Engineer: The target is the cellulose biosynthesis protein BcsD from Brevundimonas sp.: MISTSAETLISVAILSVIRSRLGHGSDDFIVAVGERIGAACSFDFNGGLEPFTVAMNDIWAELGFGMVSMSMERGGLLIRHQLPHQGQDSSVWRDTLPLLVEGVYRSWFHHFSTHGTLSRISSSGSELEFIFSE

The starting minibinder is: GVYRDGNTWYADFSDGDRRVYPQMYRDGDYIIAIVDRFDKDDELIEEISVPIQFKDEELFDEIQDSAEEILEVIGELLLKQQ

Predicted structure:
């Protein structure tokens, strides 16, 4: 079980109220905040998928944004992100955190491959799915 | 309750044991949220400062118009944490 820091809760609260007031008008802004968080993270992209996943999970644990597992699939890299359980009953988390997380992954995978694209496949309960493909 | 003093919004929330004192104001291109947390003996546990940069004046206006709701959500989330 991963607990969320007070700084993260404050940030999510502010972004969530913006989201509730502007709806889809806030999508690009919240994704951009996620991209800035991702760009602020520094880790080595050497090695295979497993060291990469471990490095990402160290960051997700520090931020309190959940955890990731990844697998190579026929259509690309499948990214399964499990959102944190704390705050799960709050629409604050459900409406905003997926966009933040999407932004972080866009930033990380852009560093890895400038030609690839990240797409969200599904969202079910506390799990998000993305696929990164070239 | 939530109240305003000049360009700063304040609030004071309690669950009977703990207290959360959020405040929020604009500093240039930033919205600054500061939150003080106190234990049951009114001892300061921590002070948290969160700067968020905005580049669009419309977003600043919306944040200021929503300041009361923002502080209420902050109080609710932090008091329910743990």
């Amino acid at each position: 079980m991963i607990s969320t820091s007070a700084e993260t809760l404050i940030s999510v609260a502010i972004l969530s109220v913006i989201r509730s007031r502007l709806g889809h008008g806030s999508d690009d802004f919240i994704v951009a905040v996620g991209e800035r968080i991702g760009a602020a993270c520094s880790f080595d992209f050497n090695g295979g998928l497993e060291p990469f996943t471990v490095a990402m999970n160290d960051i997700w644990a520090e931020l309190g944004f959940g955890m990731v597992s990844m697998s190579m699939e026929r259509g690309g890299l499948l990214i399964r992100h499990q959102l944190p359980h704390q705050g799960q009953d709050s629409s604050v988390w459900r409406d905003t955190l997926p966009l933040l997380v999407e932004g972080v992954y866009r930033s990380w995978f852009h560093h890895f491959s400038t030609h690839g694209t990240l797409s969200r496949i599904s969202s079910s309960g506390s799990e998000l799915e993305f696929i990164f493909s070239e | 309750g939530v109240y305003r003093d000049g360009n700063t919004w304040y609030a004071d929330f309690s669950d009977g044991d703990r207290r959360v004192y959020p405040q929020m104001y604009r500093d240039g291109d930033y919205i600054i949220a500061i939150v003080d947390r106190f234990d049951k003996d009114d001892e300061l546990i921590e002070e948290i400062s969160v700067p968020i940069q905005f580049k669009d004046e419309e977003l600043f206006d919306e944040i200021q118009d929503s300041a009361e709701e923002i502080l209420e959500v902050i109080g609710e989330l932090l008091l329910k944490q743990q």

Analyst: All structures and binding effects discussed here are computed, not measured.

Engineer: With the starting binder as the template, take I to T at position 48, I to V at 52 and F to Y at 54. Strand residue I48 rests on target A6, E7 and I10, its neighbor I52 on target I14, and loop residue F54 on target I18 and F29. What happens?

Analyst: The design ranks lower, so the template stays. No reliable bound arrangement emerges. Each substitution shrinks a hydrophobic side chain or makes it more polar, which may suit this greasy surface poorly.

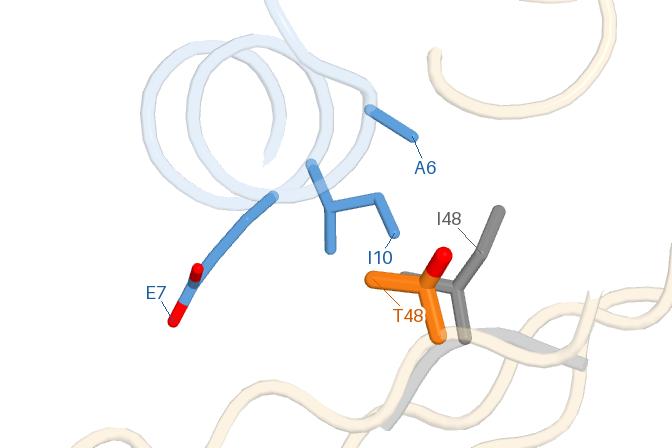
Binder I to T at position 48 near target A6, E7 and I10, with the old side chain gray, the new one orange and target residues blue. Dashes in these pictures mark polar contacts in a single prediction; the description keeps to bonds found in a majority of the models.

Engineer: What about V to A at position 35 and R to F at 37? On their strand, V35 contacts target I10, while R37 only grazes target A6.

Analyst: Predicted binding is about unchanged, and neither is kept. A35 hardly reaches target I10, and F37 remains peripheral. Other binder residues covering I10 may make up for the smaller side chain.

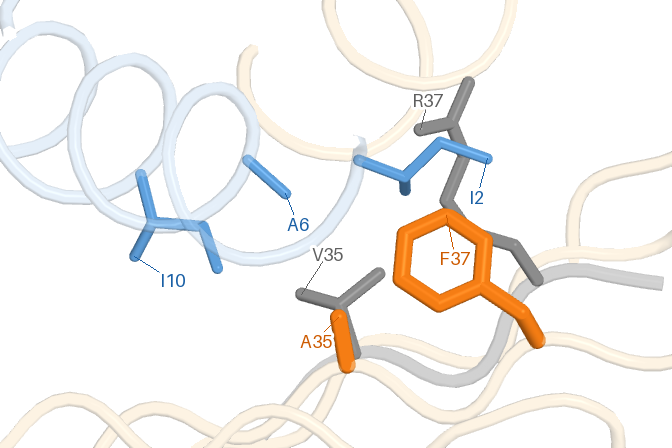
Binder V to A at position 35 and R to F at 37, with target I2, A6 and I10.

Engineer: In the binder's helix, try L to R at position 59, E to N at 69 and L to K at 78. L59 meets target F29, E69 touches target V17 and forms a salt bridge with R21, and L78 covers target A6, L9 and I10.

Analyst: These are predicted to diminish binding sharply and are dropped. The binder's placement becomes uncertain. Putting charges against hydrophobic patches is a plausible cause, as is removing the salt bridge.

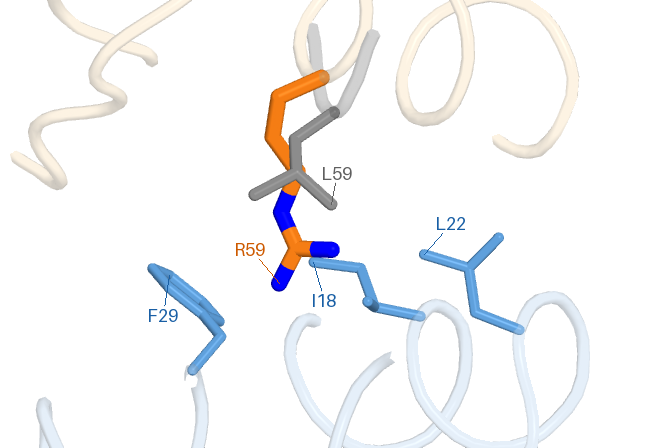
Binder L to R at position 59, overlaid on the template's pose, with target I18, L22 and F29.

Engineer: Next are V to R at position 50, Q to W at 53 and I to V at 70. Strand residue V50 lies against target E7 and I10, Q53 skims target F29 and R36, and helix residue I70 contacts target I14 and V17.

Analyst: This ranks far lower, leaving the template as it is. There is no dependable complex to inspect. Arginine may fit badly beside target I10, though the other substitutions could also be responsible.

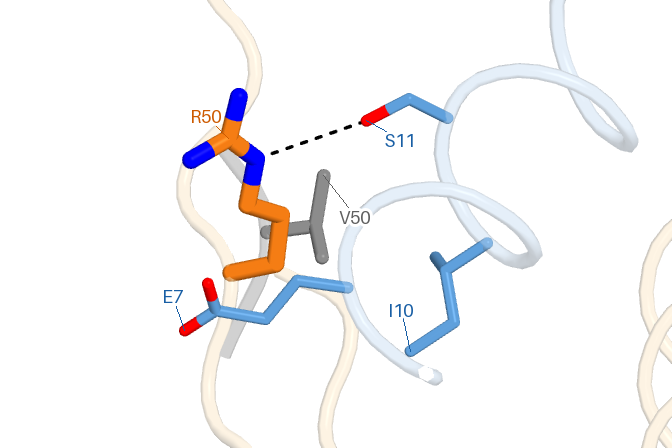
Binder V to R at position 50, with target E7, I10 and S11.

Engineer: How does V to L at position 73 fare alone? That helix residue faces target A13.

Analyst: It is predicted to boost binding and enters the template. L73 still contacts target A13. Alanine's small side chain leaves room that leucine probably fills better, and leucine also favors a helix more than valine does.

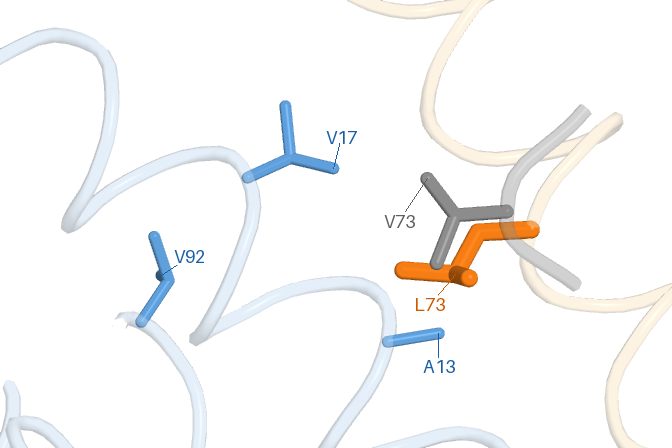
Binder V to L at position 73, with target A13, V17 and V92.

Engineer: Now take V to I at position 35, L to K at 59 and L to T at 73. The old residues touch target I10, F29 and A13, respectively.

Analyst: The design ranks much lower and is discarded. It finds no convincing docked position. Lysine and threonine both bring polar groups to hydrophobic contacts, which may explain the result.

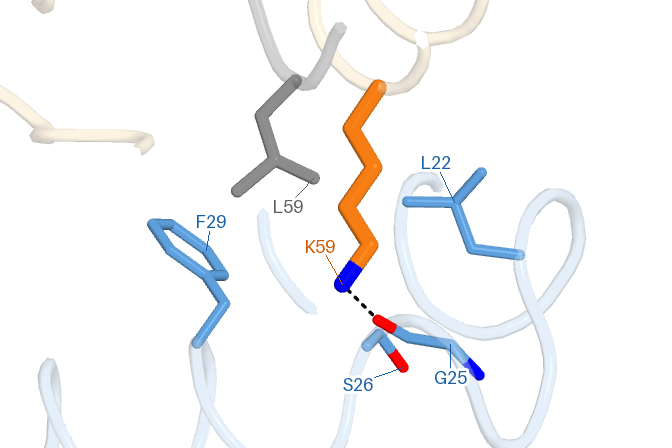
Binder L to K at position 59, with target L22, G25, S26 and F29.

Engineer: And I to M at position 70, where the isoleucine sits on target I14 and V17?

Analyst: It ranks about level, so the template keeps isoleucine. M70 also reaches target I18, and binder I74 picks up target I14, but binder S66 loses its hydrogen bond to target R21. These shifts may cancel out.

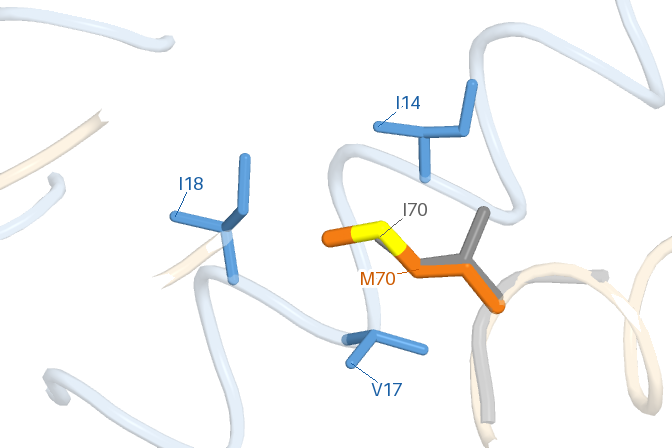
Binder I to M at position 70, with target I14, V17 and I18.

Engineer: Consider I to V at position 48, K to P at 55 and S to G at 66. I48 spans target A6, E7 and I10, loop residue K55 has no lasting contact, and helix residue S66 hydrogen-bonds to target R21.

Analyst: Together they rank higher and form the new template. V48 retains target E7 and I10, P55 settles against target F29, and G66 makes little contact. Target R21 trades its salt bridge with binder E69 for one with D65, while binder L78 leaves target I10. Proline may stiffen the loop and add hydrophobic contact, but its share cannot be separated.

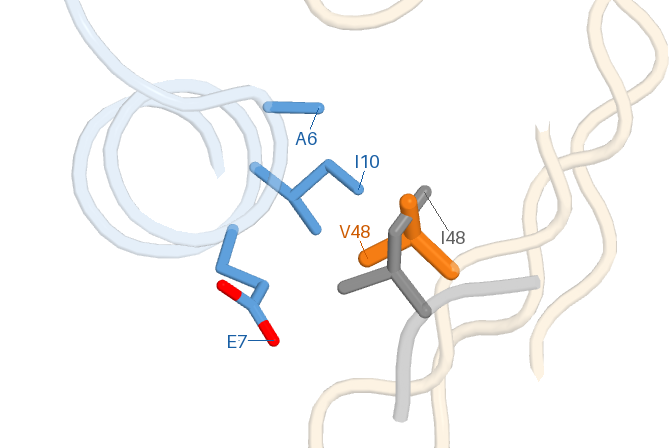
Binder I to V at position 48, with target A6, E7 and I10.

Engineer: What follows from E to I at position 46, I to L at 52 and E to M at 69? Strand residue E46 brushes target A6, I52 contacts target I14, and E69 lies on target V17.

Analyst: A large drop in binding is predicted, so none is retained. The bound arrangement is too uncertain to show why. Removing acids near target R21 or changing side-chain branching in the strand might matter.

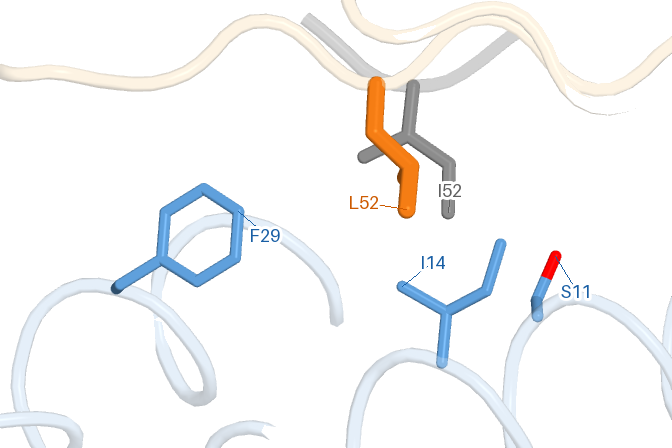
Binder I to L at position 52, with target S11, I14 and F29.

Engineer: Suppose we make I to W at position 52 and P to L at 55, which touch target I14 and F29, respectively.

Analyst: That ranks lower, and the template holds. W52 spreads across target S11, I14, L15, F29 and V33, and binder L59 gains target I18. However, L55 disengages, binder F54 loses target I18, and binder L73 loses target V92. The bulky ring may displace its neighbors, or the loop may need proline.

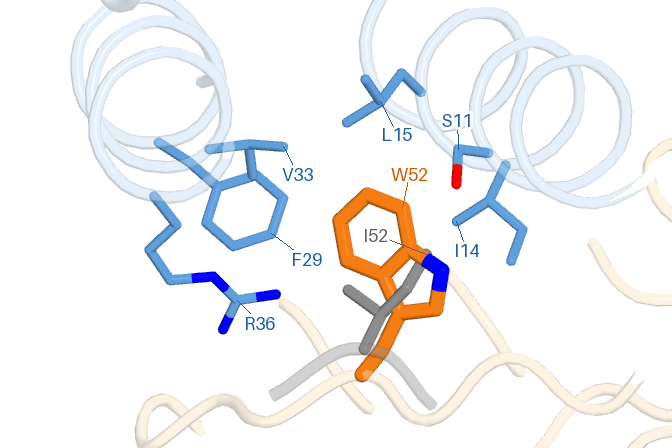
Binder I to W at position 52, with target S11, I14, L15, F29, V33 and R36.

Engineer: Toward the helix's end, try E to Y at position 76 and Q to Y at 81. E76 has no persistent partner, while Q81 touches target L9 and hydrogen-bonds to the backbone of target T4.

Analyst: The pair is predicted to boost binding and joins the template. Both tyrosines rest against target D89 and hydrogen-bond to it, with Y81 still on target L9. Binder Q82 takes over the bond to target T4 and meets A6 and L9, though binder F54 loses target I18. Tyrosine likely suits this edge by offering both a broad ring and a hydroxyl.

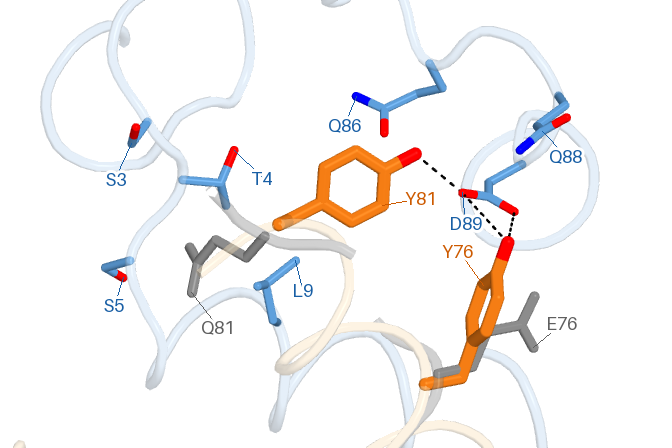
Binder Q to Y at position 81 and E to Y at 76, with target S3, T4, S5, L9, Q86, Q88 and D89.

Engineer: What about P to E at position 55 and Y to F at 81? P55 contacts target F29, and Y81 engages target L9 and D89.

Analyst: Those are predicted to diminish binding and are left out. E55 makes no stable contact, F81 shifts to target Q86, and binder Y76 loses target D89, although binder F54 regains target I18. The missing hydroxyl may loosen this end, but losing proline could also contribute.

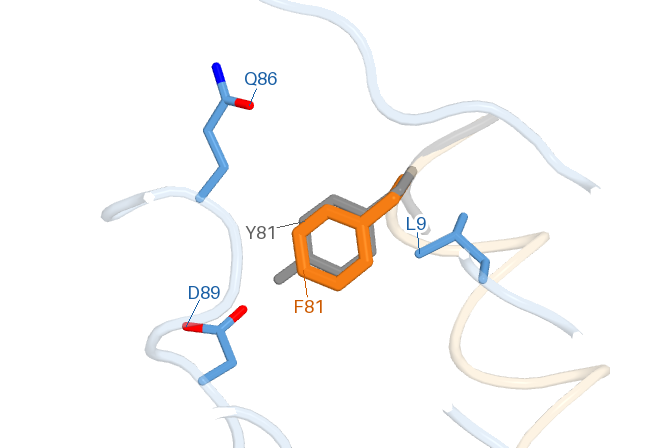
Binder Y to F at position 81, with target L9, Q86 and D89.

Engineer: Next is K to H at position 80, a helix residue that forms a salt bridge with target D89.

Analyst: Histidine ranks higher and goes into the template. It hydrogen-bonds to target Q88 instead. Binder Y81 gains target H85, V48 reaches target A6, and I52 adds target S11. A compact polar ring may let the binder seat better against this target loop.

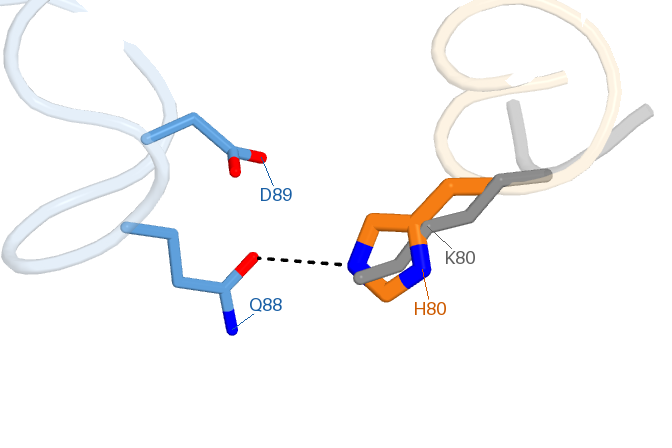
Binder K to H at position 80, with target Q88 and D89.

Engineer: How about L to F at position 59 and L to G at 78? L59 meets target F29, and L78 covers target A6 and L9.

Analyst: The design falls far lower and is not adopted. F59 contacts target I18, L22 and F29, but G78 scarcely reaches target L9. Binder F54 loses target F29, Q53 loses a backbone hydrogen bond to target R36, and Y81 exchanges target H85 for Q86. Glycine may leave a cavity and weaken the helix, while phenylalanine may crowd its neighbors.

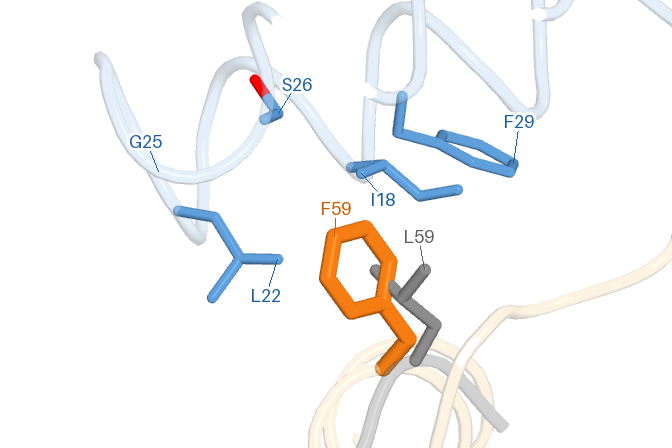
Binder L to F at position 59, with target I18, L22, G25, S26 and F29.

Engineer: Take H to L at position 80, where histidine hydrogen-bonds to target Q88.

Analyst: Leucine is predicted to diminish binding, so histidine stays. L80 finds no regular partner. Binder Y81 loses target H85 and its hydrogen bond to D89, and Q53 loses its bond to target R36. This suggests that histidine's hydrogen bonding helps organize the nearby contacts.

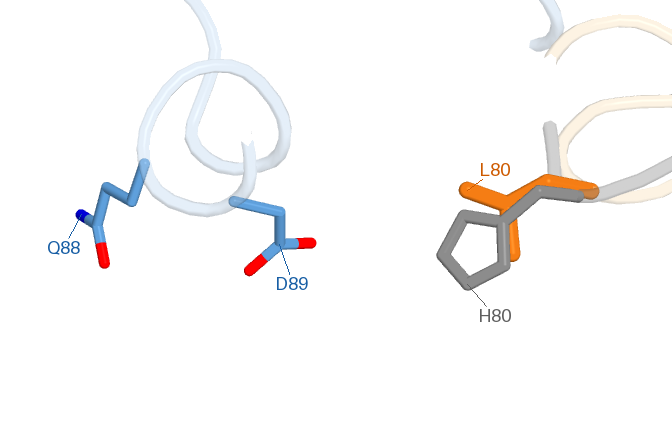
Binder H to L at position 80, with target Q88 and D89.

Engineer: Within the helix, try D to E at position 65 and L to V at 71. D65 forms a salt bridge with target R21, and L71 has no consistent target contact.

Analyst: They rank much lower, and neither carries forward. E65 only grazes target R21, and V71 stays off the target. Binder Y81 moves toward target G87, losing contacts with H85, D89 and W93. The longer acid may misplace its charge, or valine may disturb the binder's own fold.

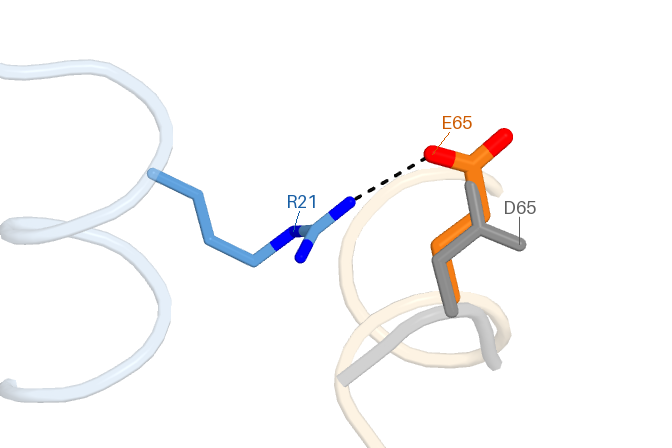
Binder D to E at position 65, with target R21.

Engineer: What of E to R at position 46, Q to E at 53 and Q to A at 82? E46 skims target A6, and Q53 has the backbone hydrogen bond to target R36. Terminal Q82 bonds to target T4's backbone and touches A6 and L9.

Analyst: These are predicted to diminish binding greatly and are set aside. E53 forms a salt bridge with target R36 and binder E47 meets target A6, but R46 is unengaged and A82 keeps only faint contact. Binder V48 loses target A6, E7 and I10. The new bridge apparently cannot offset the loosening around the start of the target's helix.

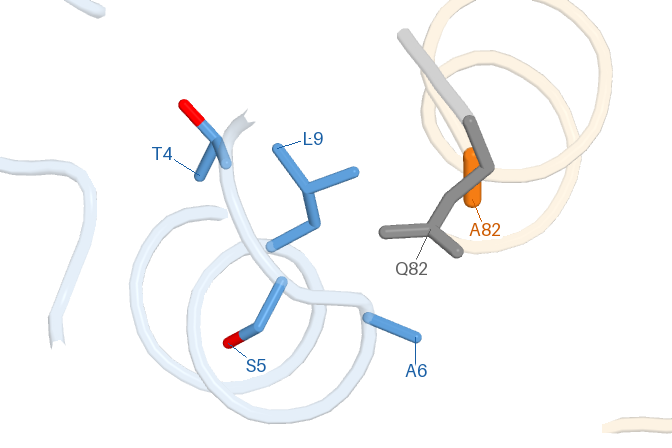
Binder Q to A at position 82, with target T4, S5, A6 and L9.

Engineer: Which design is best overall?

Analyst: The template carrying V48, P55, G66, L73, Y76, H80 and Y81, which ranks far higher than the start and has a confidently predicted interface: GVYRDGNTWYADFSDGDRRVYPQMYRDGDYIIAIVDRFDKDDELIEEVSVPIQFPDEELFDEIQDGAEEILELIGYLLLHYQ

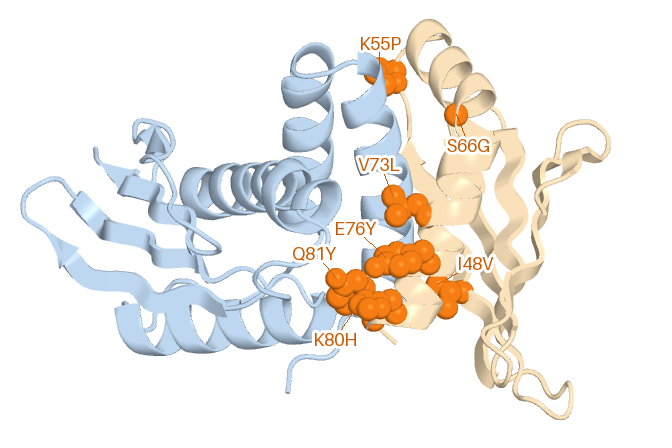
The final complex, with the target pale blue, the binder pale orange and side chains that differ from the start as orange spheres.

Engineer: What does this target want from a binder?

Analyst: The predictions favor hydrophobic cover along the target helix from A6 to I18. Binder V35, V48, V50 and I52 supply it from the strands, and I63, I70, L73, I74, L77 and L78 from the helix, with leucine preferred over valine at 73. Binder F54, P55 and L59 surround target F29, while acidic E62 and D65 pair with target R21.

At the target's loop from H85 to D89, the predictions favor hydrogen-bonding rings: binder Y76, H80 and Y81, with Q82 holding target T4's backbone alongside. They disfavor leucine at 80. With less certainty, since those substitutions came in groups, they also argue against charges at 50, 59 or 78, glycine at 78, replacing I52, and removing the hydrogen-bonding groups at 81 and 82.